Dodecin from Euzebyales: a nanobody against its helix and strand face, step by step

The target is a dodecin domain-containing protein from Euzebyales, and the chain shown may be one domain of it. Dodecins are small proteins known for binding flavins and assembling into shells of twelve copies.

Target sequence: MAVLNSIELQGVSETGWREAANEALSEAGRTLRHIRRMDVLGTSAAVGSDGAVTEYRAQVRLTFEVETAHEREGRAGATPQGRPPRAGR

The site combines a strand running from Val3 to Gln10, a helix carrying Glu23, Ala24, Glu27, Ala28, Arg30 and Thr31, and the loop residues Leu32 and Arg33. Strand residues Gln59 and Phe64 and helix residues Arg72 and Arg75 complete it. It therefore offers greasy patches, exposed strand backbone and charges of both signs.

The binder is a nanobody, numbered sequentially along its chain rather than by an antibody scheme.

Starting nanobody: DVQLVESGGGLVQPGGSLRLSCAASESISSILLLAWYRQGPGEQRELVAVISSVGSTLYADSVKGRFTISRDNAKNMVYLLMSNLRPEDTAVYYCNRSANAPWGQGTQVTVSS

The two are predicted to dock like this:
């Protein structure tokens, strides 16, 4: 059984909104495992004094699967394996 | 490379409270996720709480409702307020920006009568 959870964050890029969203996804993947969905909630840009965009911003919601304590505890006959339950989440 | 230093641990009775602090060597305002982890005796390190750059938070089920993560970008600090502590919360607590980044020494929390 998988429980879904989500977190919102803002990615940034000097290149574009896709790159800003991907930065958020890439960074979150270093902490969260099993990311299944990214929703782009909004985009914005900082504009410099010369009228050029200086920073693209994307606010995203990432949805990911969470292993429950029941799934960890309820395995019959299993020795706790060396895979850390939170490393790389 | 930002360095993160944990402090505020100690010995506390069950039901007690502690606030852990994580001091950053550089600005944290651009760090997208900051997290507390813990490792109990003989256990693997586990994620406890996460806070995003926009203040969105996540908690492990075992601490939900009892722990609060916060960040203060002006002071370059991350906090973990722990309430209603239980013996199973005994662990070394670590603050980090990702599981791939170097780990600090952590701060020991011991909950015992």
């Amino acid at each position: 059984m998988a429980v879904l959870n989500s977190i919102e964050l803002q990615g940034v890029s000097e290149t574009g909104w896709r790159e800003a969203a991907n930065e958020a996804l890439s960074e979150a993947g270093r902490t969260l495992r099993h990311i299944r969905r990214m929703d782009v909630l909004g985009t914005s840009a900082a504009v410099g004094s010369d009228g050029a965009v200086t920073e693209y911003r994307a606010q995203v919601r990432l949805t990911f699967e969470v292993e429950t304590a029941h799934e960890r505890e309820g395995r019959a006959g299993a020795t706790p394996q060396g895979r850390p339950p939170r490393a790389g989440r | 490379d930002v360095q993160l230093v944990e402090s505020g641990g100690g010995l506390v009775q069950p039901g007690g409270s502690l606030r852990l602090s994580c001091a950053a060597s550089e600005s944290i305002s651009s760090i997208l996720l900051l997290a507390w982890y813990r490792q109990g005796p003989g256990e693997q390190r586990e994620l406890v709480a996460v806070i995003s750059s926009v203040g969105s938070t996540l908690y492990a089920d075992s601490v939900k409702g009892r722990f609060t993560i916060s960040r203060d970008n002006a002071k370059n600090m991350v906090y973990l307020l722990m309430s209603n502590l239980r013996p199973e919360d005994t662990a070394v607590y670590y603050c980090n920006r990702s599981a791939n980044a170097p780990w600090g020494q952590g701060t020991q929390v011991t909950v015992s009568s």

In this design, CDR1 Leu32 and Leu33 packed on the target's Leu9 and helix. CDR2 ran along the strand, and CDR3 Arg97 paired with target Glu27. The structures and the effects below were computed, not measured: each effect rests on how a structure prediction model scored the interface. Whether any of these designs binds in reality is unknown.

1. Step one made a single CDR1 change, L32V. Predicted binding was about the same, so the template stayed as it was. Leu32 had packed on target Leu9, Ala24 and Glu27; Val32 kept Leu9 and Glu27 but lost Ala24. The pose also shifted, and binder Ser53 gained a hydrogen bond to the backbone of Gln10 while Val50 lost Ile7. Valine is smaller but still hydrophobic, which may be why little changed overall.

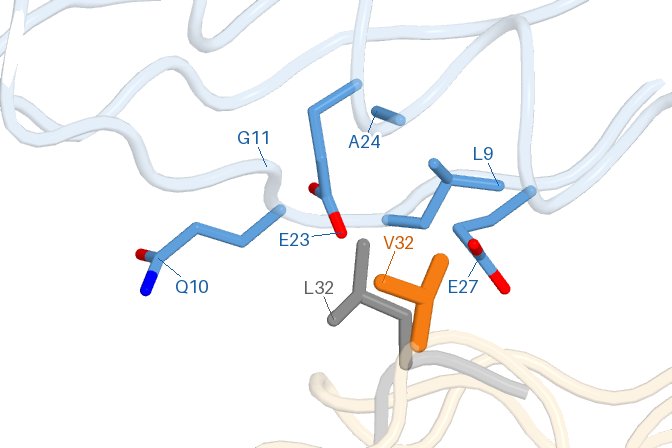
Close-up of L32V, with the old side chain in gray, the new one in orange and target residues including Leu9, Ala24 and Glu27 in blue. Each close-up shows one of several predicted models, with close polar atoms joined by dashes; a bond that most other predictions lack is treated as absent in the text.

2. Step two changed both CDR1 leucines, L32M and L33F. The pair was a poorer predicted binder, and the template was kept. Both new side chains touched more of the target: Met32 added Gly11 and Glu23, and Phe33 added Ile7 and Thr31. In CDR3, however, Arg97 lost its salt bridge with Glu27, and Ala99 lost its backbone pairing with Arg30. The larger side chains may have gained contact at the expense of CDR3.

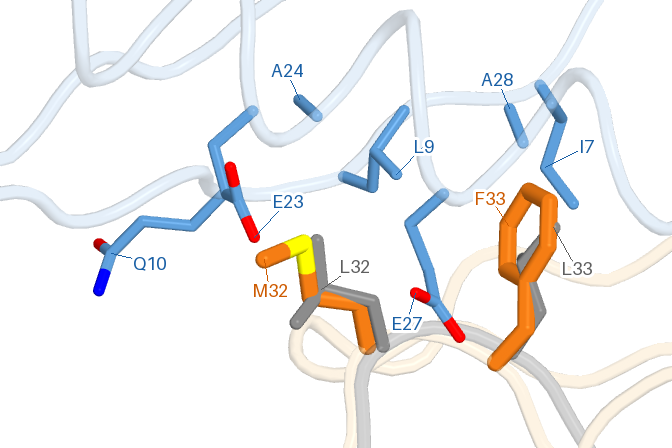
Close-up of L32M and L33F beside target residues including Ile7, Leu9, Glu27 and Ala28.

3. Step three put two threonines in CDR2, S53T and V54T. Computed binding went down, and neither change was carried forward. Before, Ser53 made only slight contact with Gln10, while Val54 packed on Glu8 and Leu9. The new residues were not placed with confidence, so the contacts can't explain the drop. One possibility is that threonine, more polar than valine, suits the spot by Leu9 less well.

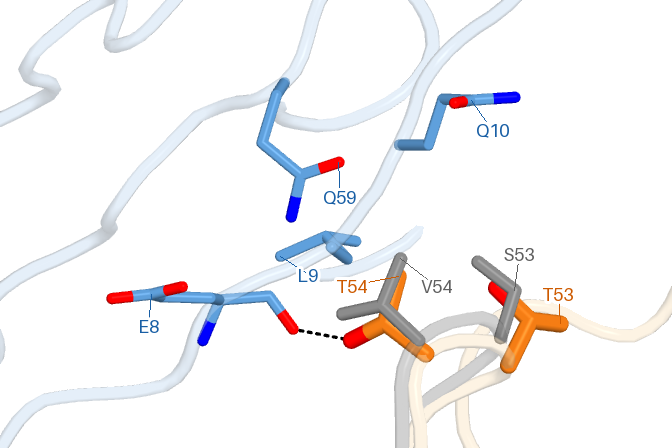
Close-up of S53T and V54T near target residues Glu8, Leu9, Gln10 and Gln59.

4. Step four joined V50A in CDR2 with R97T in CDR3. The double variant scored below the template, which stayed in place. Ala50 kept only a trace of Val50's packing on Ile7. Thr97 kept the backbone hydrogen bond to Thr31 but lost the salt bridge with Glu27, since threonine carries no charge. That lost charge pairing probably hurt, though the two changes were not tested apart.

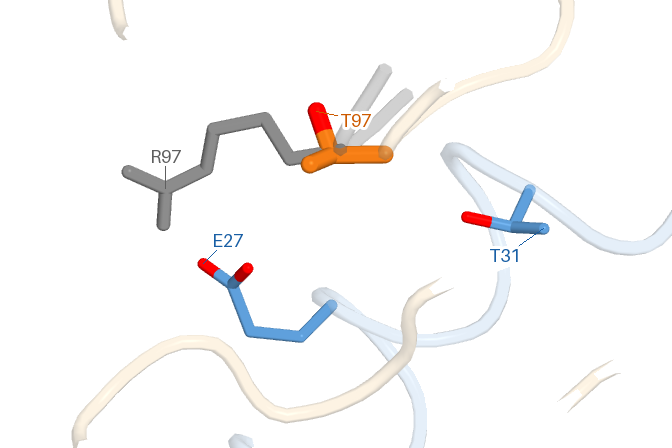
Close-up of R97T beside target residues Glu27 and Thr31.

5. Step five paired S56F in CDR2 with S98E in CDR3. Predicted affinity was far lower, and the template did not change. Ser56 had used its side chain to hydrogen-bond the backbone of Glu8, and Ser98 had packed on Arg30. Neither replacement was placed confidently. Phenylalanine's side chain cannot make such a hydrogen bond, which may be part of the loss; Glu98's share is unknown.

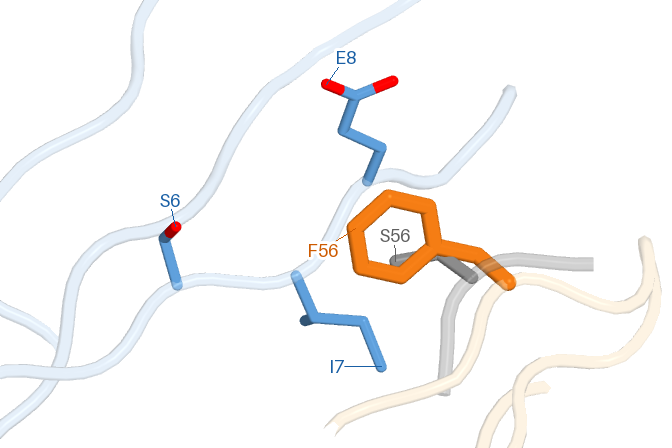
Close-up of S56F near target residues Ser6, Ile7 and Glu8.

6. Step six made three changes, L32V and L33P in CDR1 with S53E in CDR2. Predicted binding was much weaker, and none was kept. The two leucines had covered Leu9 and the helix, while Ser53 sat at the edge by Gln10. None of the three new residues had a trustworthy position. L32V alone had been close to neutral, so the trouble more likely lay with Pro33, Glu53 or the combination.

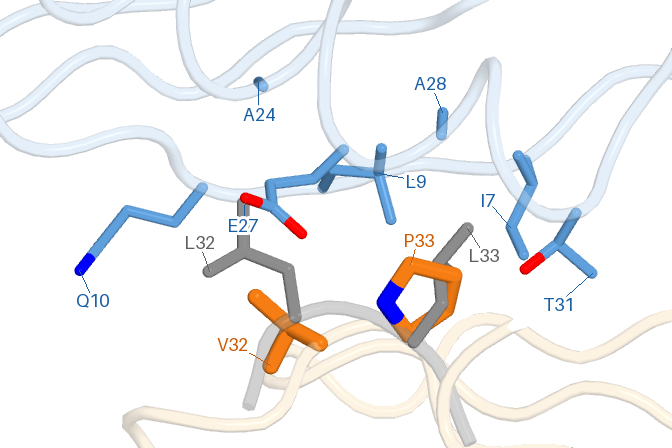
Close-up of L32V and L33P with target residues including Leu9, Ala24, Glu27 and Ala28.

7. Step seven placed two tyrosines side by side in CDR2, S53Y and V54Y. This was a far poorer predicted binder, and the template stood. Val54's packing on Glu8 and Leu9 was no longer reliably modelled, nor was any contact from Tyr53. Two bulky aromatic rings may simply be too large for this stretch, but the contacts cannot confirm it.

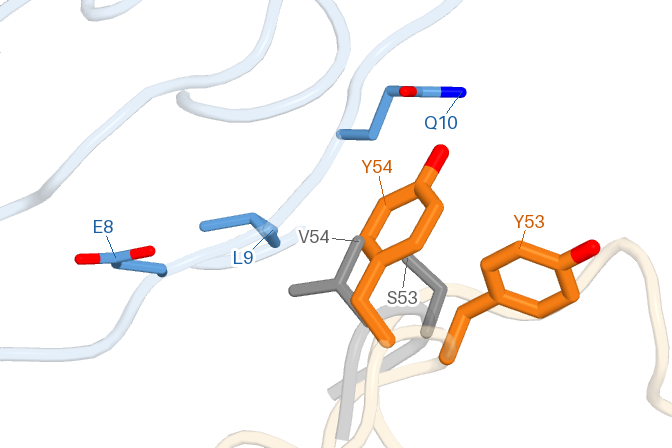
Close-up of S53Y and V54Y, laid onto the earlier design's pose, near target residues Glu8, Leu9 and Gln10.

8. Step eight combined V54I and L58N in CDR2 with S98D in CDR3. The triple variant scored above the template and replaced it. Ile54 kept Glu8 and Leu9 and added Gln59. Asn58 still packed on Asn5 and Phe64, and now hydrogen-bonded to Asn5 and to the backbone of Ser6. Asp98 formed a salt bridge with Arg30, as opposite charges can. The pose shifted too: Leu33 gained Ile7 and Thr31, and framework Tyr37 hydrogen-bonded the backbone of Thr31. The credit can't be divided among the three.

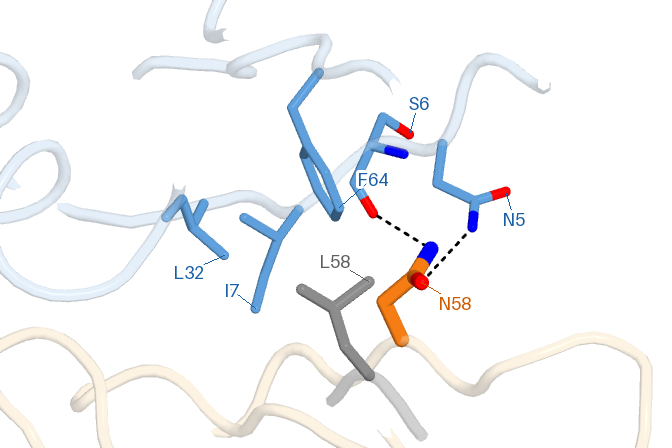
Close-up of L58N with target residues including Asn5, Ser6 and Phe64.

9. Step nine made CDR1 polar with L32N and L33E. Computed binding went down sharply, and the new template was retained. In it, Leu32 packed on Leu9 and Glu27, and Leu33 on Ile7, Leu9, Ala28, Thr31 and the target's own Leu32. Neither replacement was confidently placed. A polar and a charged side chain are probably poor matches for such a greasy patch.

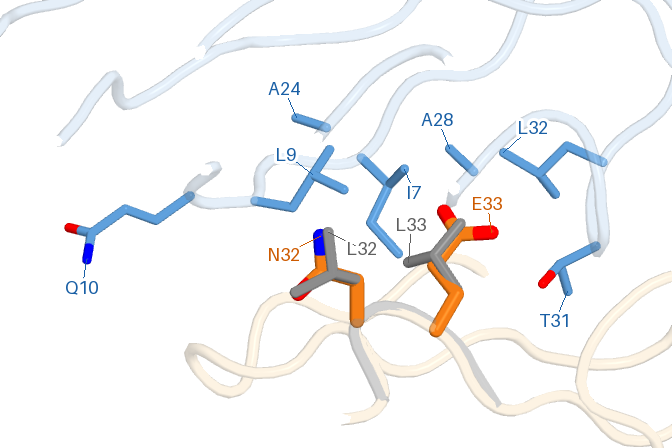
Close-up of L32N and L33E, laid onto the earlier design's pose, by target residues including Ile7, Leu9, Ala28 and Thr31.

10. Step ten brought together S52G, I54P and D98N. Predicted affinity fell a long way, and the template was unchanged. Gly52 lost the side-chain hydrogen bond to the backbone of Glu8 and most of the packing on Ile7 and Leu9. Pro54 kept only slight contact with Gln10, and Asn98 still packed on Arg30 but without the salt bridge. Binder Leu32 also came away from Leu9. Lost hydrophobic packing may be the common thread, though no single change can be blamed.

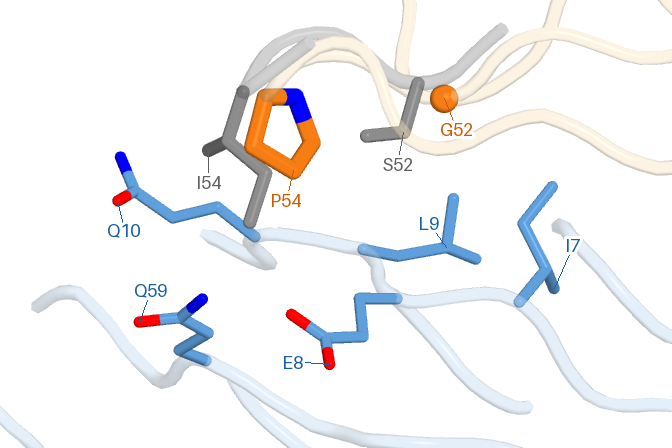
Close-up of S52G and I54P with target residues including Ile7, Glu8, Leu9 and Gln59.

11. Step eleven tested one CDR2 change, N58K. It was a far poorer predicted binder, and Asn58 stayed. Lys58 packed on Asn5 and Ser6 but lost both hydrogen bonds and the contact with Phe64, and the pose shifted. Lysine's positive charge found no partner here, which may be part of the cost.

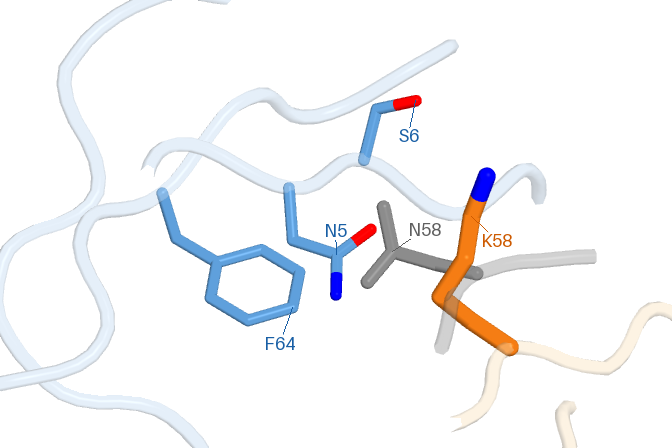
Close-up of N58K near target residues Asn5, Ser6 and Phe64.

12. Step twelve changed all three CDRs with L32F, S56D and R97Q. The result scored far below the template, which was kept. Phe32 packed widely, on Leu9, Glu23, Ala24 and Glu27. Asp56 kept the hydrogen bond to the backbone of Glu8 but set a negative charge close to that acidic residue. Gln97 lost the salt bridge with Glu27. Unfavorable charge changes at 56 and 97 are a likely cause, but the three were not separated.

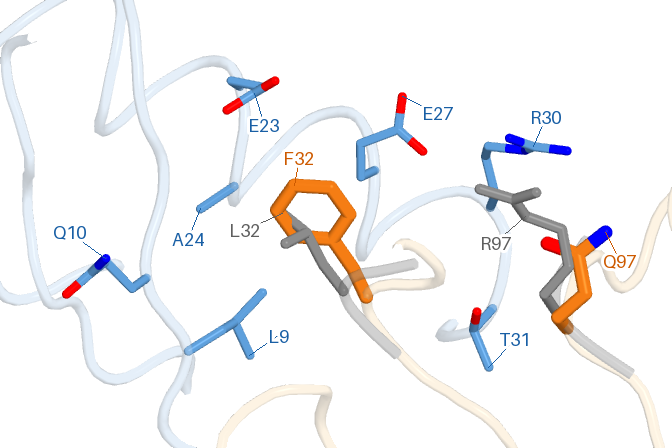
Close-up of L32F and R97Q with target residues including Leu9, Ala24, Glu27 and Thr31.

13. Step thirteen returned to CDR1 with L32F and L33A. Predicted binding was again far weaker, and both leucines remained. Phe32 packed on Glu23, Ala24 and Glu27 but no longer on Leu9. Ala33 kept Thr31, with a new backbone hydrogen bond, yet lost Ile7, Leu9, Ala28 and target Leu32. Alanine is probably too small to cover what Leu33 covered.

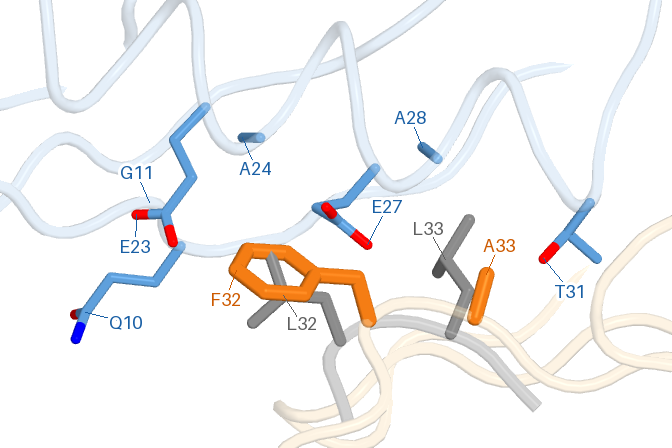
Close-up of L32F and L33A beside target residues including Glu23, Ala24, Glu27 and Ala28.

14. Step fourteen altered the start of CDR2 with I51L and S52G. Predicted affinity was much lower, and the template was not replaced. Residue 51 grazed Ile7 both before and after. Gly52, having no side chain, lost the hydrogen bond to the backbone of Glu8 and nearly all its packing, which probably mattered more. Both CDR1 leucines also lost Leu9.

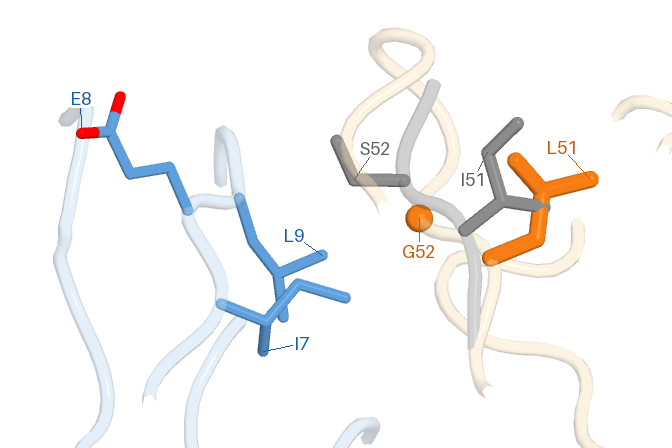
Close-up of I51L and S52G near target residues Ile7, Glu8 and Leu9.

15. Step fifteen was the single change N58Q. Predicted binding was essentially unchanged, and Asn58 was retained. Gln58 still packed on Asn5 and Phe64 and kept the hydrogen bond to the backbone of Ser6, losing only the one to Asn5. Since glutamine is also neutral and polar, that character may matter more here than the bond to Asn5.

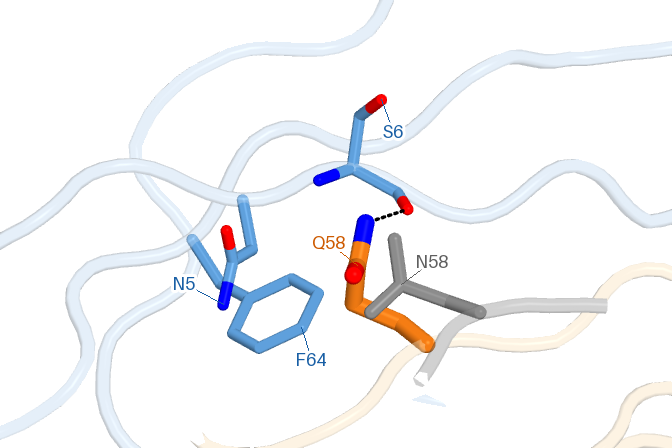
Close-up of N58Q beside target residues Asn5, Ser6 and Phe64.

16. Step sixteen was another single CDR2 change, S53N. Computed binding went up, and Asn53 joined the template. Ser53 had no steady target contact in that template, whereas Asn53 hydrogen-bonded the backbone of Gln10. Its longer polar side chain probably helps it reach the strand.

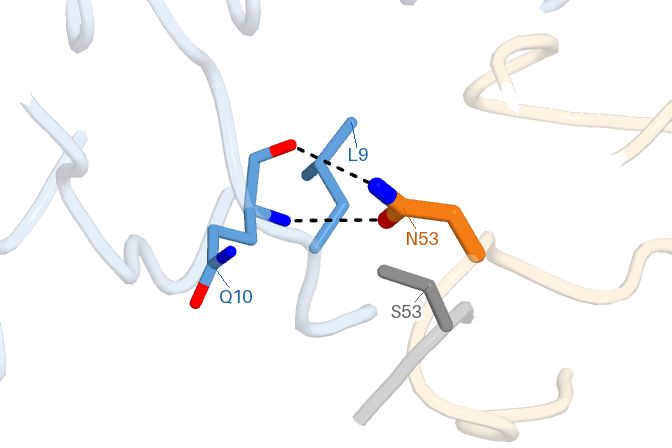
Close-up of S53N near target residues Leu9 and Gln10.

17. Step seventeen made two CDR3 changes, A99I and A101G. The pair was a better predicted binder and became the template. Ile99 kept the backbone pairing with Arg30 and added packing on Thr31 and Arg33. Residue 101 had no steady target contact before or after. The larger hydrophobic side chain at 99 is the likelier source of the gain, though Gly101 was not tested alone.

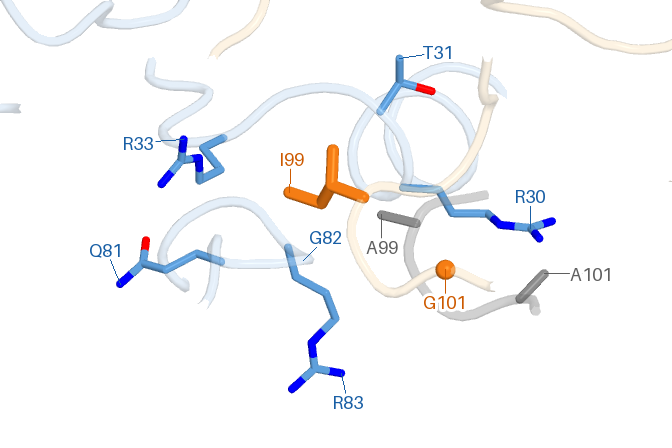
Close-up of A99I and A101G with target residues including Arg30, Thr31 and Arg33.

18. Step eighteen combined L33Y with D98G. This scored far below the template, and neither change was kept. Tyr33 held Ile7, Ala28, Thr31 and target Leu32 but lost Leu9. Gly98 gave up the salt bridge and nearly all contact with Arg30. Binder Leu32 also lost Leu9, and Asn58 its bond to Asn5. Losing the negative charge opposite Arg30 probably contributed.

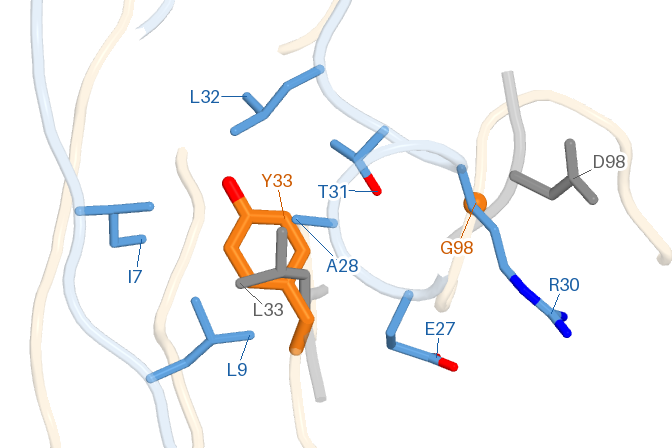
Close-up of L33Y and D98G beside target residues including Leu9, Ala28, Arg30 and Thr31.

19. Step nineteen made three changes, S52R, I54F and D98K. Predicted binding was far weaker, and the template stayed. Ser52's bond to the strand, Ile54's packing and Asp98's salt bridge were all replaced by residues with no dependable placement. Lys98 would bring a positive charge toward Arg30, a plausible problem, but the contacts cannot settle it.

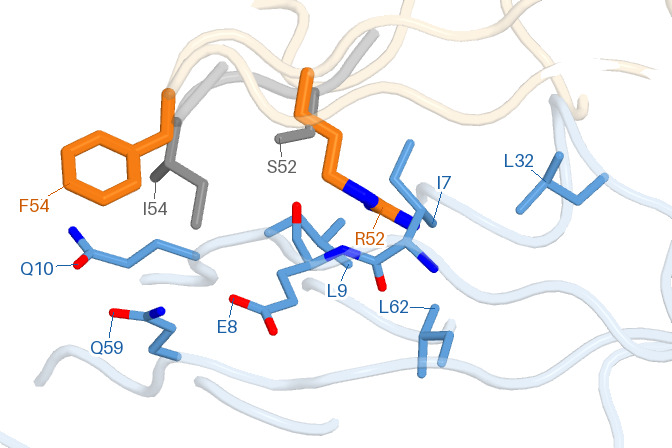
Close-up of S52R and I54F, laid onto the earlier design's pose, near target residues including Ile7, Glu8, Leu9 and Gln59.

The best design overall was therefore the one from step seventeen, predicted to bind far better than the start. It carries S53N, V54I, L58N, S98D, A99I and A101G.

Final nanobody: DVQLVESGGGLVQPGGSLRLSCAASESISSILLLAWYRQGPGEQRELVAVISNIGSTNYADSVKGRFTISRDNAKNMVYLLMSNLRPEDTAVYYCNRDINGPWGQGTQVTVSS

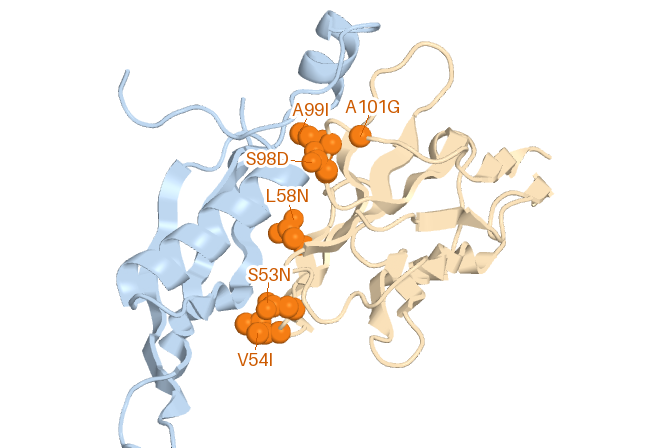
The whole final complex, with the target in pale blue, the binder in pale orange and the side chains that differ from the start as orange spheres.

What does this target want from a binder? In CDR1, the predictions favor leucine at 32 and 33, set against Leu9 and the helix. Valine at 32 was tolerated. Every replacement of Leu33 came in a losing combination, whether larger, smaller or charged, so leucine looks safest there, though none was tested alone.

Along the strand, they favor small or medium polar side chains that hydrogen-bond its backbone: Ser52 and Ser56 to Glu8, Asn53 to Gln10, and Asn58 to Ser6. Asn53 was isolated as a gain. At 58, glutamine did as well as asparagine, but lysine did not. Position 54 seems to want a compact hydrophobic residue such as isoleucine; threonine, tyrosine, proline and phenylalanine all appeared in losing sets.

In CDR3, the predictions favor Arg97 facing Glu27, Asp98 facing Arg30, and a hydrophobic Ile99 against Thr31 and Arg33. Charge alone is no guarantee, since Glu98 appeared in a failed pair. The things to avoid are glycine at 52, bulky aromatics in the middle of CDR2, a negative charge beside Glu8 and a positive one beside Arg30. Most of these warnings come from combined changes, so they are best read as likely rather than proven.